# Side-chain replacements in an antibody Fv against a single-strand DNA-binding protein

A serine, set just after a proline in a short loop between two strands, marked the site examined here. The target was a single-strand DNA-binding protein from Micrococcales, and the binder was an antibody Fv. Every structure and outcome below was computed, and nothing was measured experimentally.

Target sequence: MSAPAPAEAPPDLNEVRLVGRVSGEPAERVLPSGDPIVTLRVVVRRKASTARRNAAPVDTIDVACFSATTRRRAAALTADTVVEVEGSLRRRFFRTAQGAASRYEVEAASVRRVKG

Starting heavy and light chains: VH: QVQLVQSGAEVKKPGASVKVSCKAFGYTFTFYSMHWVRQAPGQGLEWVGWIIIETGETNYAQKFQGRVTMTRDTSISTAYMELSRLRSDDTAVYYCARISFVYPNSGIWGQGTMVTVSS VL: DIQMTQSPSSVSASVGDRVTIACRASESVYSFLNWYQQRPGKAPQLLIYAADYLESGVPSRFSGSGSGTDFTLTINSLQPEDFATYYCQQLGALPLTFGGGTKLEIK

Co-folded model of the target and the binder:
Amino acid sequence: MSAPAPAEAPPDLNEVRLVGRVSGEPAERVLPSGDPIVTLRVVVRRKASTARRNAAPVDTIDVACFSATTRRRAAALTADTVVEVEGSLRRRFFRTAQGAASRYEVEAASVRRVKG
Amino acid sequence: QVQLVQSGAEVKKPGASVKVSCKAFGYTFTFYSMHWVRQAPGQGLEWVGWIIIETGETNYAQKFQGRVTMTRDTSISTAYMELSRLRSDDTAVYYCARISFVYPNSGIWGQGTMVTVSS
Amino acid sequence: DIQMTQSPSSVSASVGDRVTIACRASESVYSFLNWYQQRPGKAPQLLIYAADYLESGVPSRFSGSGSGTDFTLTINSLQPEDFATYYCQQLGALPLTFGGGTKLEIK
Repeated sequence: MSAPAPAEAPPDLNEVRLVGRVSGEPAERVLPSGDPIVTLRVVVRRKASTARRNAAPVDTIDVACFSATTRRRAAALTADTVVEVEGSLRRRFFRTAQGAASRYEVEAASVRRVKG
Repeated sequence: QVQLVQSGAEVKKPGASVKVSCKAFGYTFTFYSMHWVRQAPGQGLEWVGWIIIETGETNYAQKFQGRVTMTRDTSISTAYMELSRLRSDDTAVYYCARISFVYPNSGIWGQGTMVTVSS
Repeated sequence: DIQMTQSPSSVSASVGDRVTIACRASESVYSFLNWYQQRPGKAPQLLIYAADYLESGVPSRFSGSGSGTDFTLTINSLQPEDFATYYCQQLGALPLTFGGGTKLEIK
């Protein structure tokens, strides 16, 4: 057995998997680069919160689909469809009338319906 | 084989218009935007605008707004750029390009079309 | 408009050298930056997309790095065919803008 390499920090990891229901309608948009995307919101239930009685019971997660495959799948979804999304967490920046703004969203590597 | 083939060189007088074509081969034309970029002799690259092939939506750099029109014909996989009220400083090579920061293998450029504007 | 400043404007180097070309944005463009190579008389060709992803078919001696406002293209072990002008382009905000170019001359 060869000696291990010197100790280093683990490789960066940015992996997201969620299962939830689509909120509202998928939206088609175009980035400044001219790249088309489809966005959707996925509602994910939280586990019971014992720390906060006023906390919202769900998270609504923004999802962006860039590839032709994920765009087609996302655009075909309707409200309340249960989906599994795998991807990475991204901070997307954009311009507003008030200056630069940002939000976090999941960049989808895959989107699929979850059958019951 | 993926490629973009542009129409031939044009010589125009000031005040005229020019329409350059860009035919796409080897890929699904409607999946990508098409950019137009120009380069005056001995100068750098200048973005003119883009067109979303699927929808026809366009965005032009401000200096070309009102003089440029980008269109496409999806039935023959061809994009067009028309520039009107030409002046001598519009003399340049005009490129069509499939530009994306998202897709691998996305940076395909046409061979360029020289447009010369002279009296 | 976001101005893209490339430096140096020209550089002379020998085959086998390591060359670094810088591109600075006047505002953050995050990772929305492409690098192109243009040989004399030819159309530009994509080298690097999204700041640090190598385009298919581009030799591994090319690499990109950076985010936000400061970006770098590096060519390790320069080859004779690398004589060209290099451009960066930001794709983070309209209008899209290019750097002024860096002409690489082989000694």

Residues were numbered sequentially along each chain, without an antibody numbering scheme.

## Heavy H to T at position 35

The starting design could not be placed reliably on the target, so heavy H35, in CDR-H1, had no assignable contacts. Replacing it with T left the ranking essentially unchanged. The mutant's placement was also uncertain, and the start was retained.

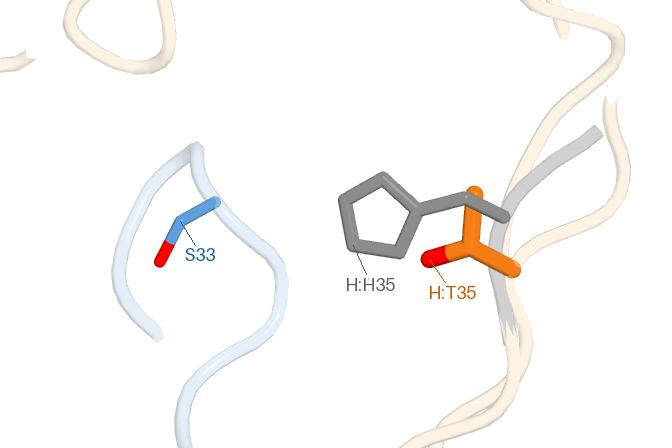
Heavy H to T at position 35 near target S33, with the old side chain gray, the new one orange and the target's residues blue. Here and below, any dashes link polar atoms that lie close in one sampled model; the description keeps to bonds found in a majority of the models.

## Light L to V at position 91

Light L91, in CDR-L3 and likewise without defined partners, was shortened to V. This mutant ranked level with the start. No dependable binding mode emerged, and it was set aside.

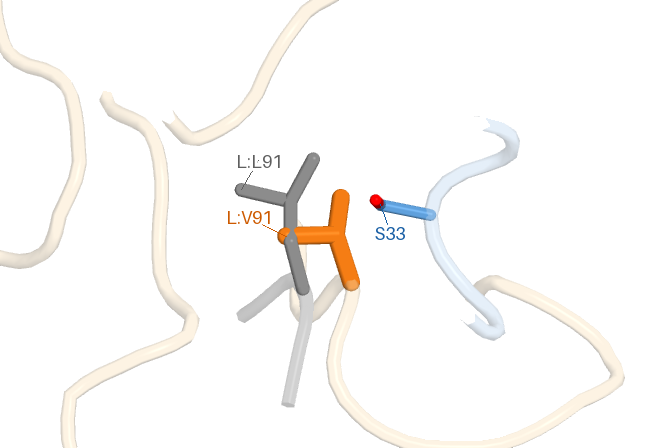
Light L to V at position 91, with target S33.

## Heavy F to D at position 31

In CDR-H1, heavy F31, whose contacts were also unresolved, was replaced by D. Predicted affinity rose, making this the best design so far. The Fv now adopted a credible placement, with D31 touching target A68, hydrogen bonding through its backbone to R71 and forming a salt bridge with R72. A smaller, acidic residue probably suited this basic helix better than a bulky ring.

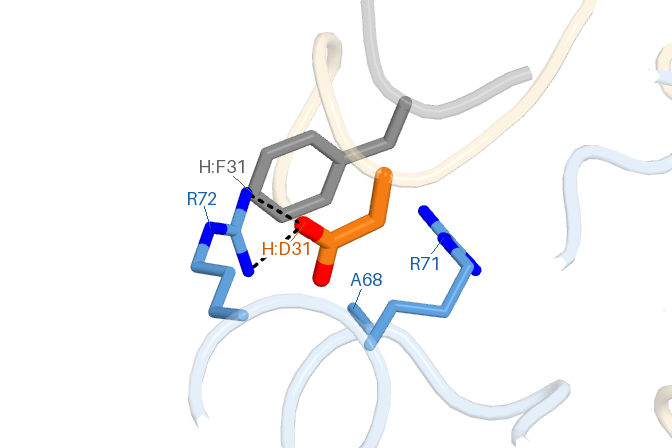
Heavy F to D at position 31, with target A68, R71 and R72.

## Light L to A at position 96

Light L96, in CDR-L3, rested against target S33 and was trimmed to A. The mutant ranked lower and was dropped. Its placement became uncertain, suggesting that a methyl group was too short to support the target loop.

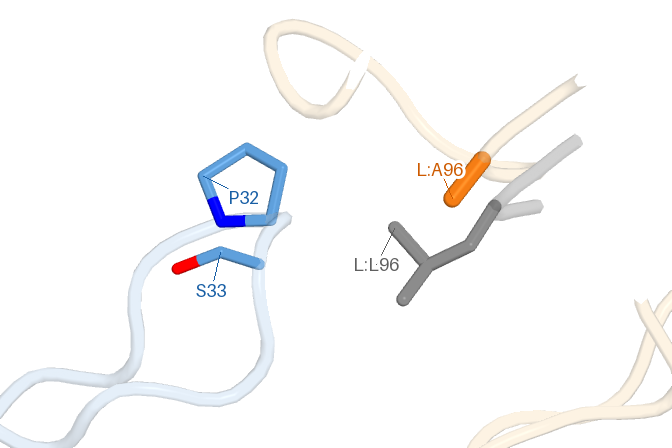
Light L to A at position 96, with target P32 and S33.

## Heavy I to V at position 52 and light L to W at position 96

Heavy I52, in CDR-H2 against target V30 and G34, became V, while light L96, against target S33, became W. Predicted affinity fell steeply, and neither was kept. No reliable complex remained. Lost hydrophobic contact or crowding by the indole could have been responsible, but the pair did not separate these effects.

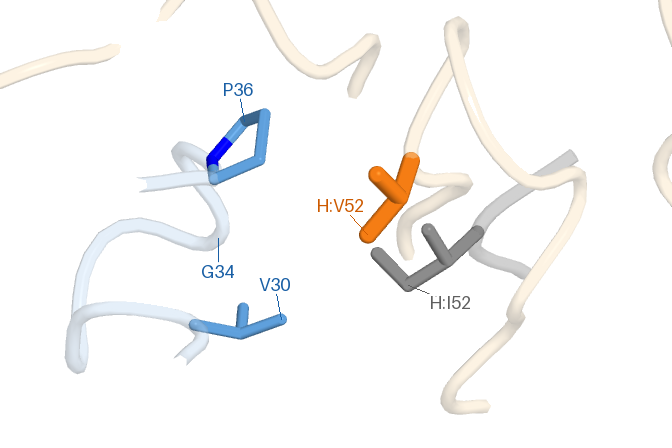
Heavy I to V at position 52, with target V30, G34 and P36.

## Light F to Y at position 32

Light F32, in CDR-L1, had no consistent target partner and was changed to Y. The replacement was predicted to be helpful and was carried forward. Y32 hydrogen bonded to the backbone of target F93, so the added hydroxyl plausibly anchored the ring to that strand. Elsewhere, heavy F101 gained contact with target S33 and lost a backbone hydrogen bond to D35.

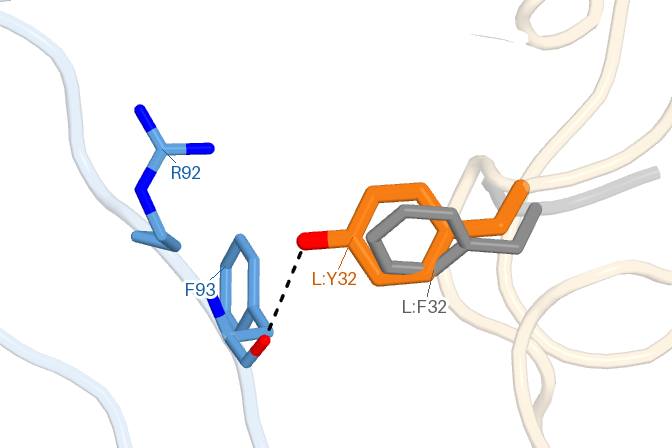
Light F to Y at position 32, with target R92 and F93.

## Light E to W at position 27 and L to S at position 96

Light E27, in CDR-L1 and salt-bridged to target R95, became W, and light L96, on target S33, became S. The mutant ranked lower and was discarded. W27 lay against R95 without the charge pairing, and S96 made no persistent contact, although light L91 gained a main-chain hydrogen bond with target S33. Either loss could have explained the decline.

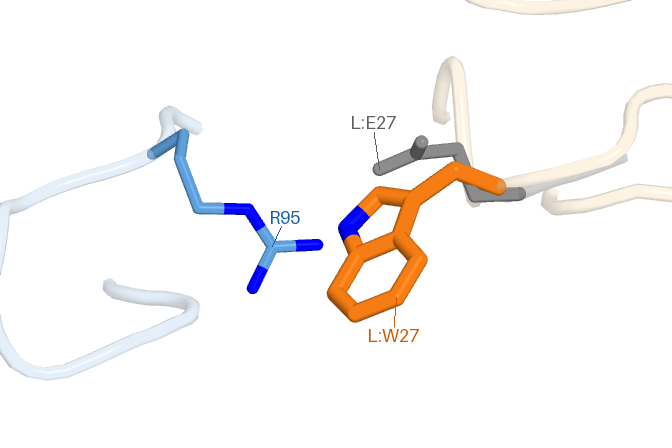
Light E to W at position 27, with target R95.

## Heavy W to S at position 50

Heavy W50, in CDR-H2, covered target V30 and G34 and hydrogen bonded to the backbone of P32. Its replacement by S was predicted to be very harmful and was not kept. The Fv lost its defined position, probably because serine lacked both the surface and the reach of the indole.

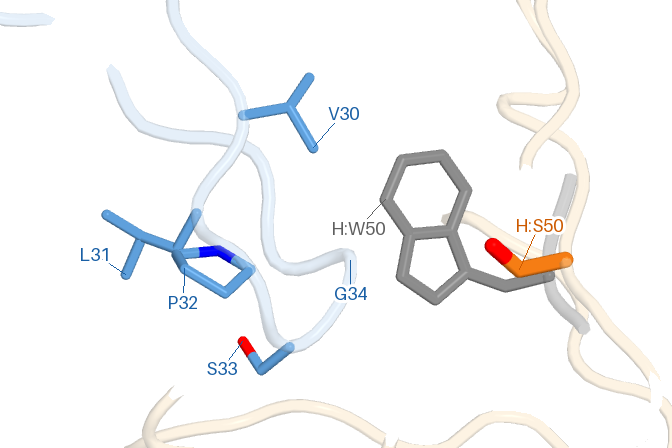
Heavy W to S at position 50, overlaid on the earlier design's pose, with target V30 through G34.

## Heavy W to A at position 50

The same heavy W50, with its contacts to target V30, P32 and G34, was changed to A. This mutant ranked far below the best design so far, and it too lacked a trustworthy placement. Small polar and nonpolar residues had fared alike, pointing to loss of the ring as the cause.

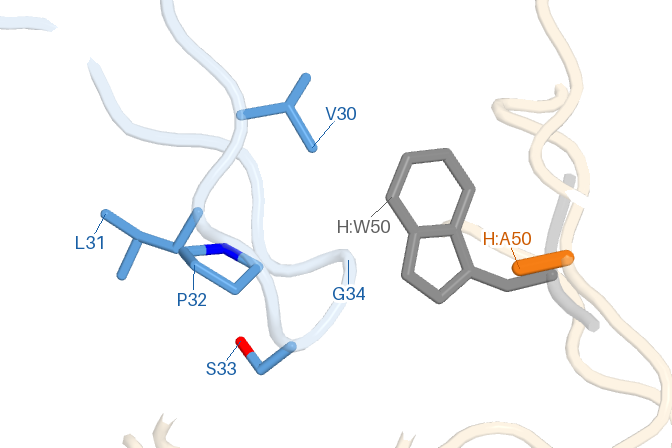
Heavy W to A at position 50, overlaid on the earlier design's pose, with target V30 through G34.

## Light L to R at position 96

Light L96, in contact with target S33, was exchanged for R. Predicted affinity fell sharply, so L stayed. The complex was no longer well defined, perhaps because a long, charged side chain could not be buried against the loop. Taken together, the mutants at this position suggested a need for a medium-sized hydrophobic residue.

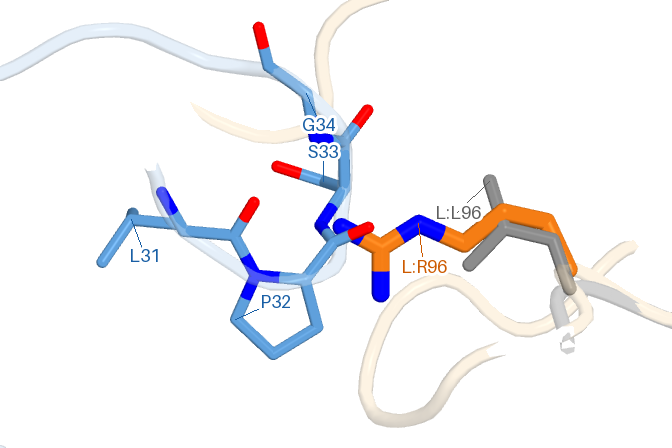
Light L to R at position 96, overlaid on the earlier design's pose, with target L31 through G34.

## Heavy E to M at position 57

Heavy E57, in CDR-H2, only grazed target V30 and was replaced by M. The change was predicted to be harmless, but offered no gain and was not adopted. M57 made the same marginal contact, as might be expected at the rim of an interface.

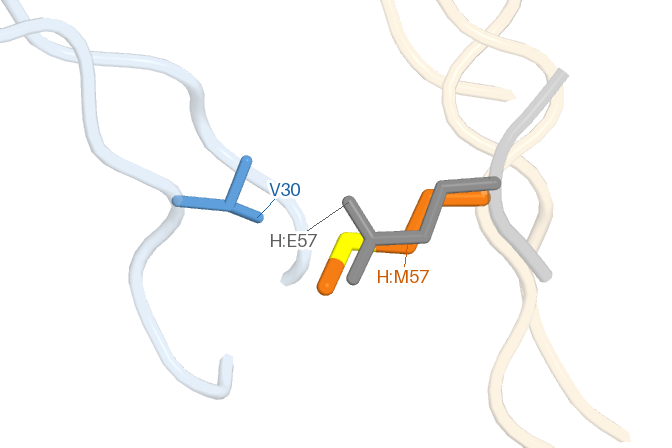
Heavy E to M at position 57, with target V30.

## Heavy Y to F at position 103

In CDR-H3, heavy Y103 lay against target F66 and S67 and was converted to F. The ranking held steady, and Y remained. F103 kept both contacts, implying that the hydroxyl contributed little.

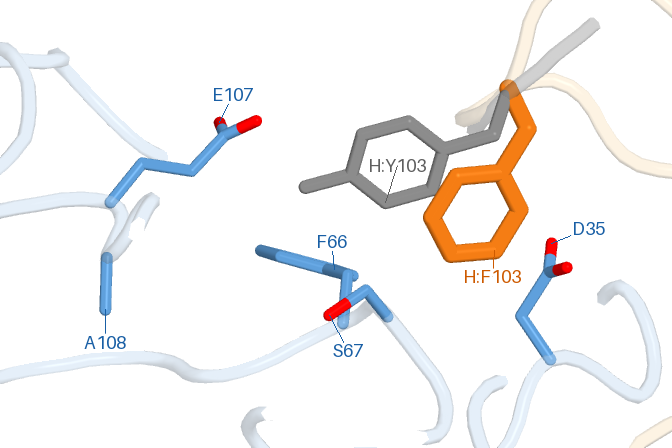
Heavy Y to F at position 103, with target residues including D35, F66 and S67.

## Heavy D to R at position 31

Heavy D31, which engaged target A68, R71 and R72, was reversed in charge to R. The mutant ranked lower and was rejected. R31 still touched A68, but the hydrogen bond and salt bridge were gone, and its positive charge sat near R72. Repulsion, possibly with added bulk, was the likely cost.

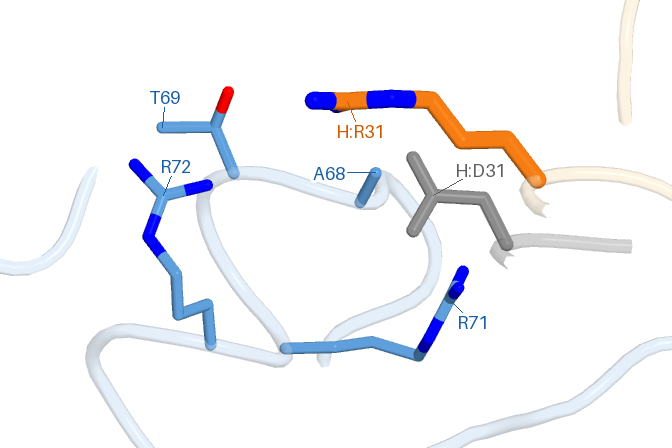
Heavy D to R at position 31, with target A68, T69, R71 and R72.

## Heavy I to L at position 52 and Y to L at position 103

Heavy I52, on target V30 and G34, and heavy Y103, on target F66 and S67, both became L. Predicted affinity rose, and the pair entered the best design so far. L52 met V30 and P36, while L103 kept the tyrosine's partners. A closer hydrophobic fit was plausible, though neither replacement could be credited alone.

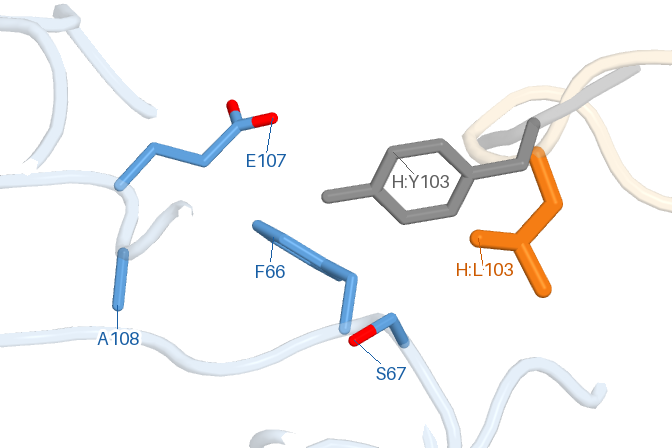
Heavy Y to L at position 103, with target F66, S67, E107 and A108.

## Heavy D to A at position 31 and F to A at position 101

Heavy D31, contacting target A68, R71 and R72, and heavy F101, in CDR-H3 against target L31 and S33, both became A. The mutant ranked about the same and was not carried forward. A31 kept only the backbone hydrogen bond to R71, and A101 traded its packing for one to target D35. The salt bridge and ring may have been dispensable, or the replacements may have offset each other; the contacts did not settle this.

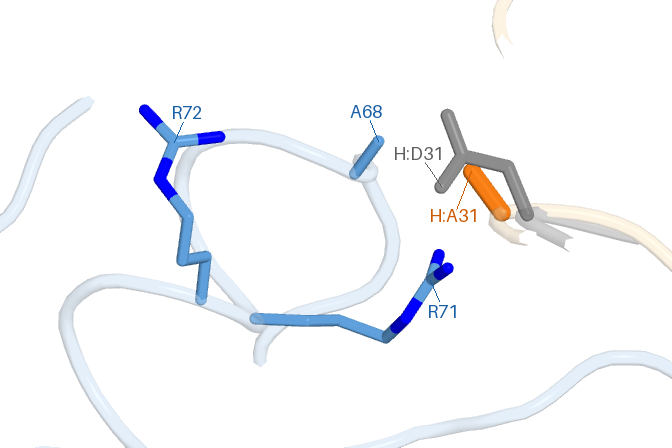
Heavy D to A at position 31, with target A68, R71 and R72.

## Light Y to F at position 32

Light Y32, now both leaning on target F93 and hydrogen bonding to its backbone, was returned to F. Predicted affinity fell, and Y was retained. F32 merely brushed F93, supporting the inference that the hydroxyl held the ring in place.

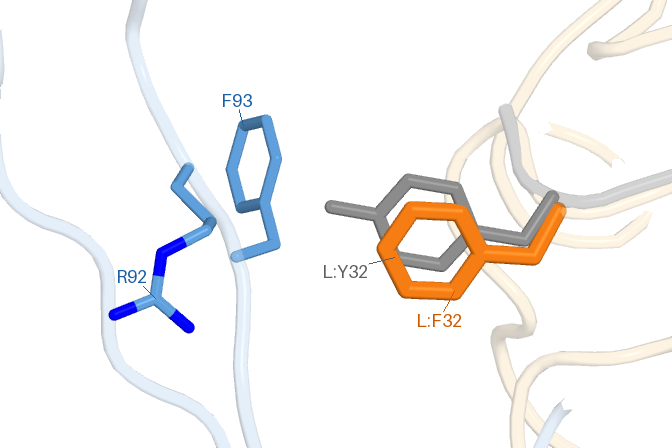
Light Y to F at position 32, with target R92 and F93.

## The best design and what the predictions favored

The best design overall carried heavy F to D at position 31, I to L at position 52 and Y to L at position 103, together with light F to Y at position 32. It ranked far higher than the start, and its interface was predicted with moderate confidence.

Final sequences: VH: QVQLVQSGAEVKKPGASVKVSCKAFGYTFTDYSMHWVRQAPGQGLEWVGWILIETGETNYAQKFQGRVTMTRDTSISTAYMELSRLRSDDTAVYYCARISFVLPNSGIWGQGTMVTVSS VL: DIQMTQSPSSVSASVGDRVTIACRASESVYSYLNWYQQRPGKAPQLLIYAADYLESGVPSRFSGSGSGTDFTLTINSLQPEDFATYYCQQLGALPLTFGGGTKLEIK

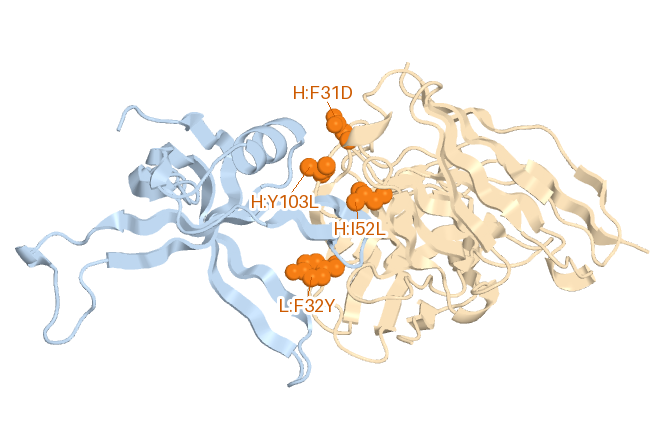
The whole final complex, with the target pale blue, the binder pale orange and side chains differing from the start as orange spheres.

Above all, the predictions favored a close fit around the target segment from V30 to P36. This called for a large aromatic hydrogen-bond donor at heavy position 50, supplied by W, and a medium-sized hydrophobic residue at light position 96, supplied by L. Heavy L52, F101 and V102 and light L91 and L94 added nonpolar contacts, while heavy S33, H35 and S100 added hydrogen bonds, although none of these was varied alone in a well-defined complex.

Around that core, the models preferred Y at light position 32, whose hydroxyl reached the backbone of target F93. Heavy position 31 was best served by a small residue without positive charge, with D pairing with target R72 and A tolerated in a double mutant. Heavy position 103 accepted aromatic or aliphatic side chains against target F66.

The changes to avoid, on these predictions, were small residues at heavy position 50, very small or charged residues (and possibly bulky ones) at light position 96, large or basic residues at heavy position 31, and loss of the hydroxyl at light position 32.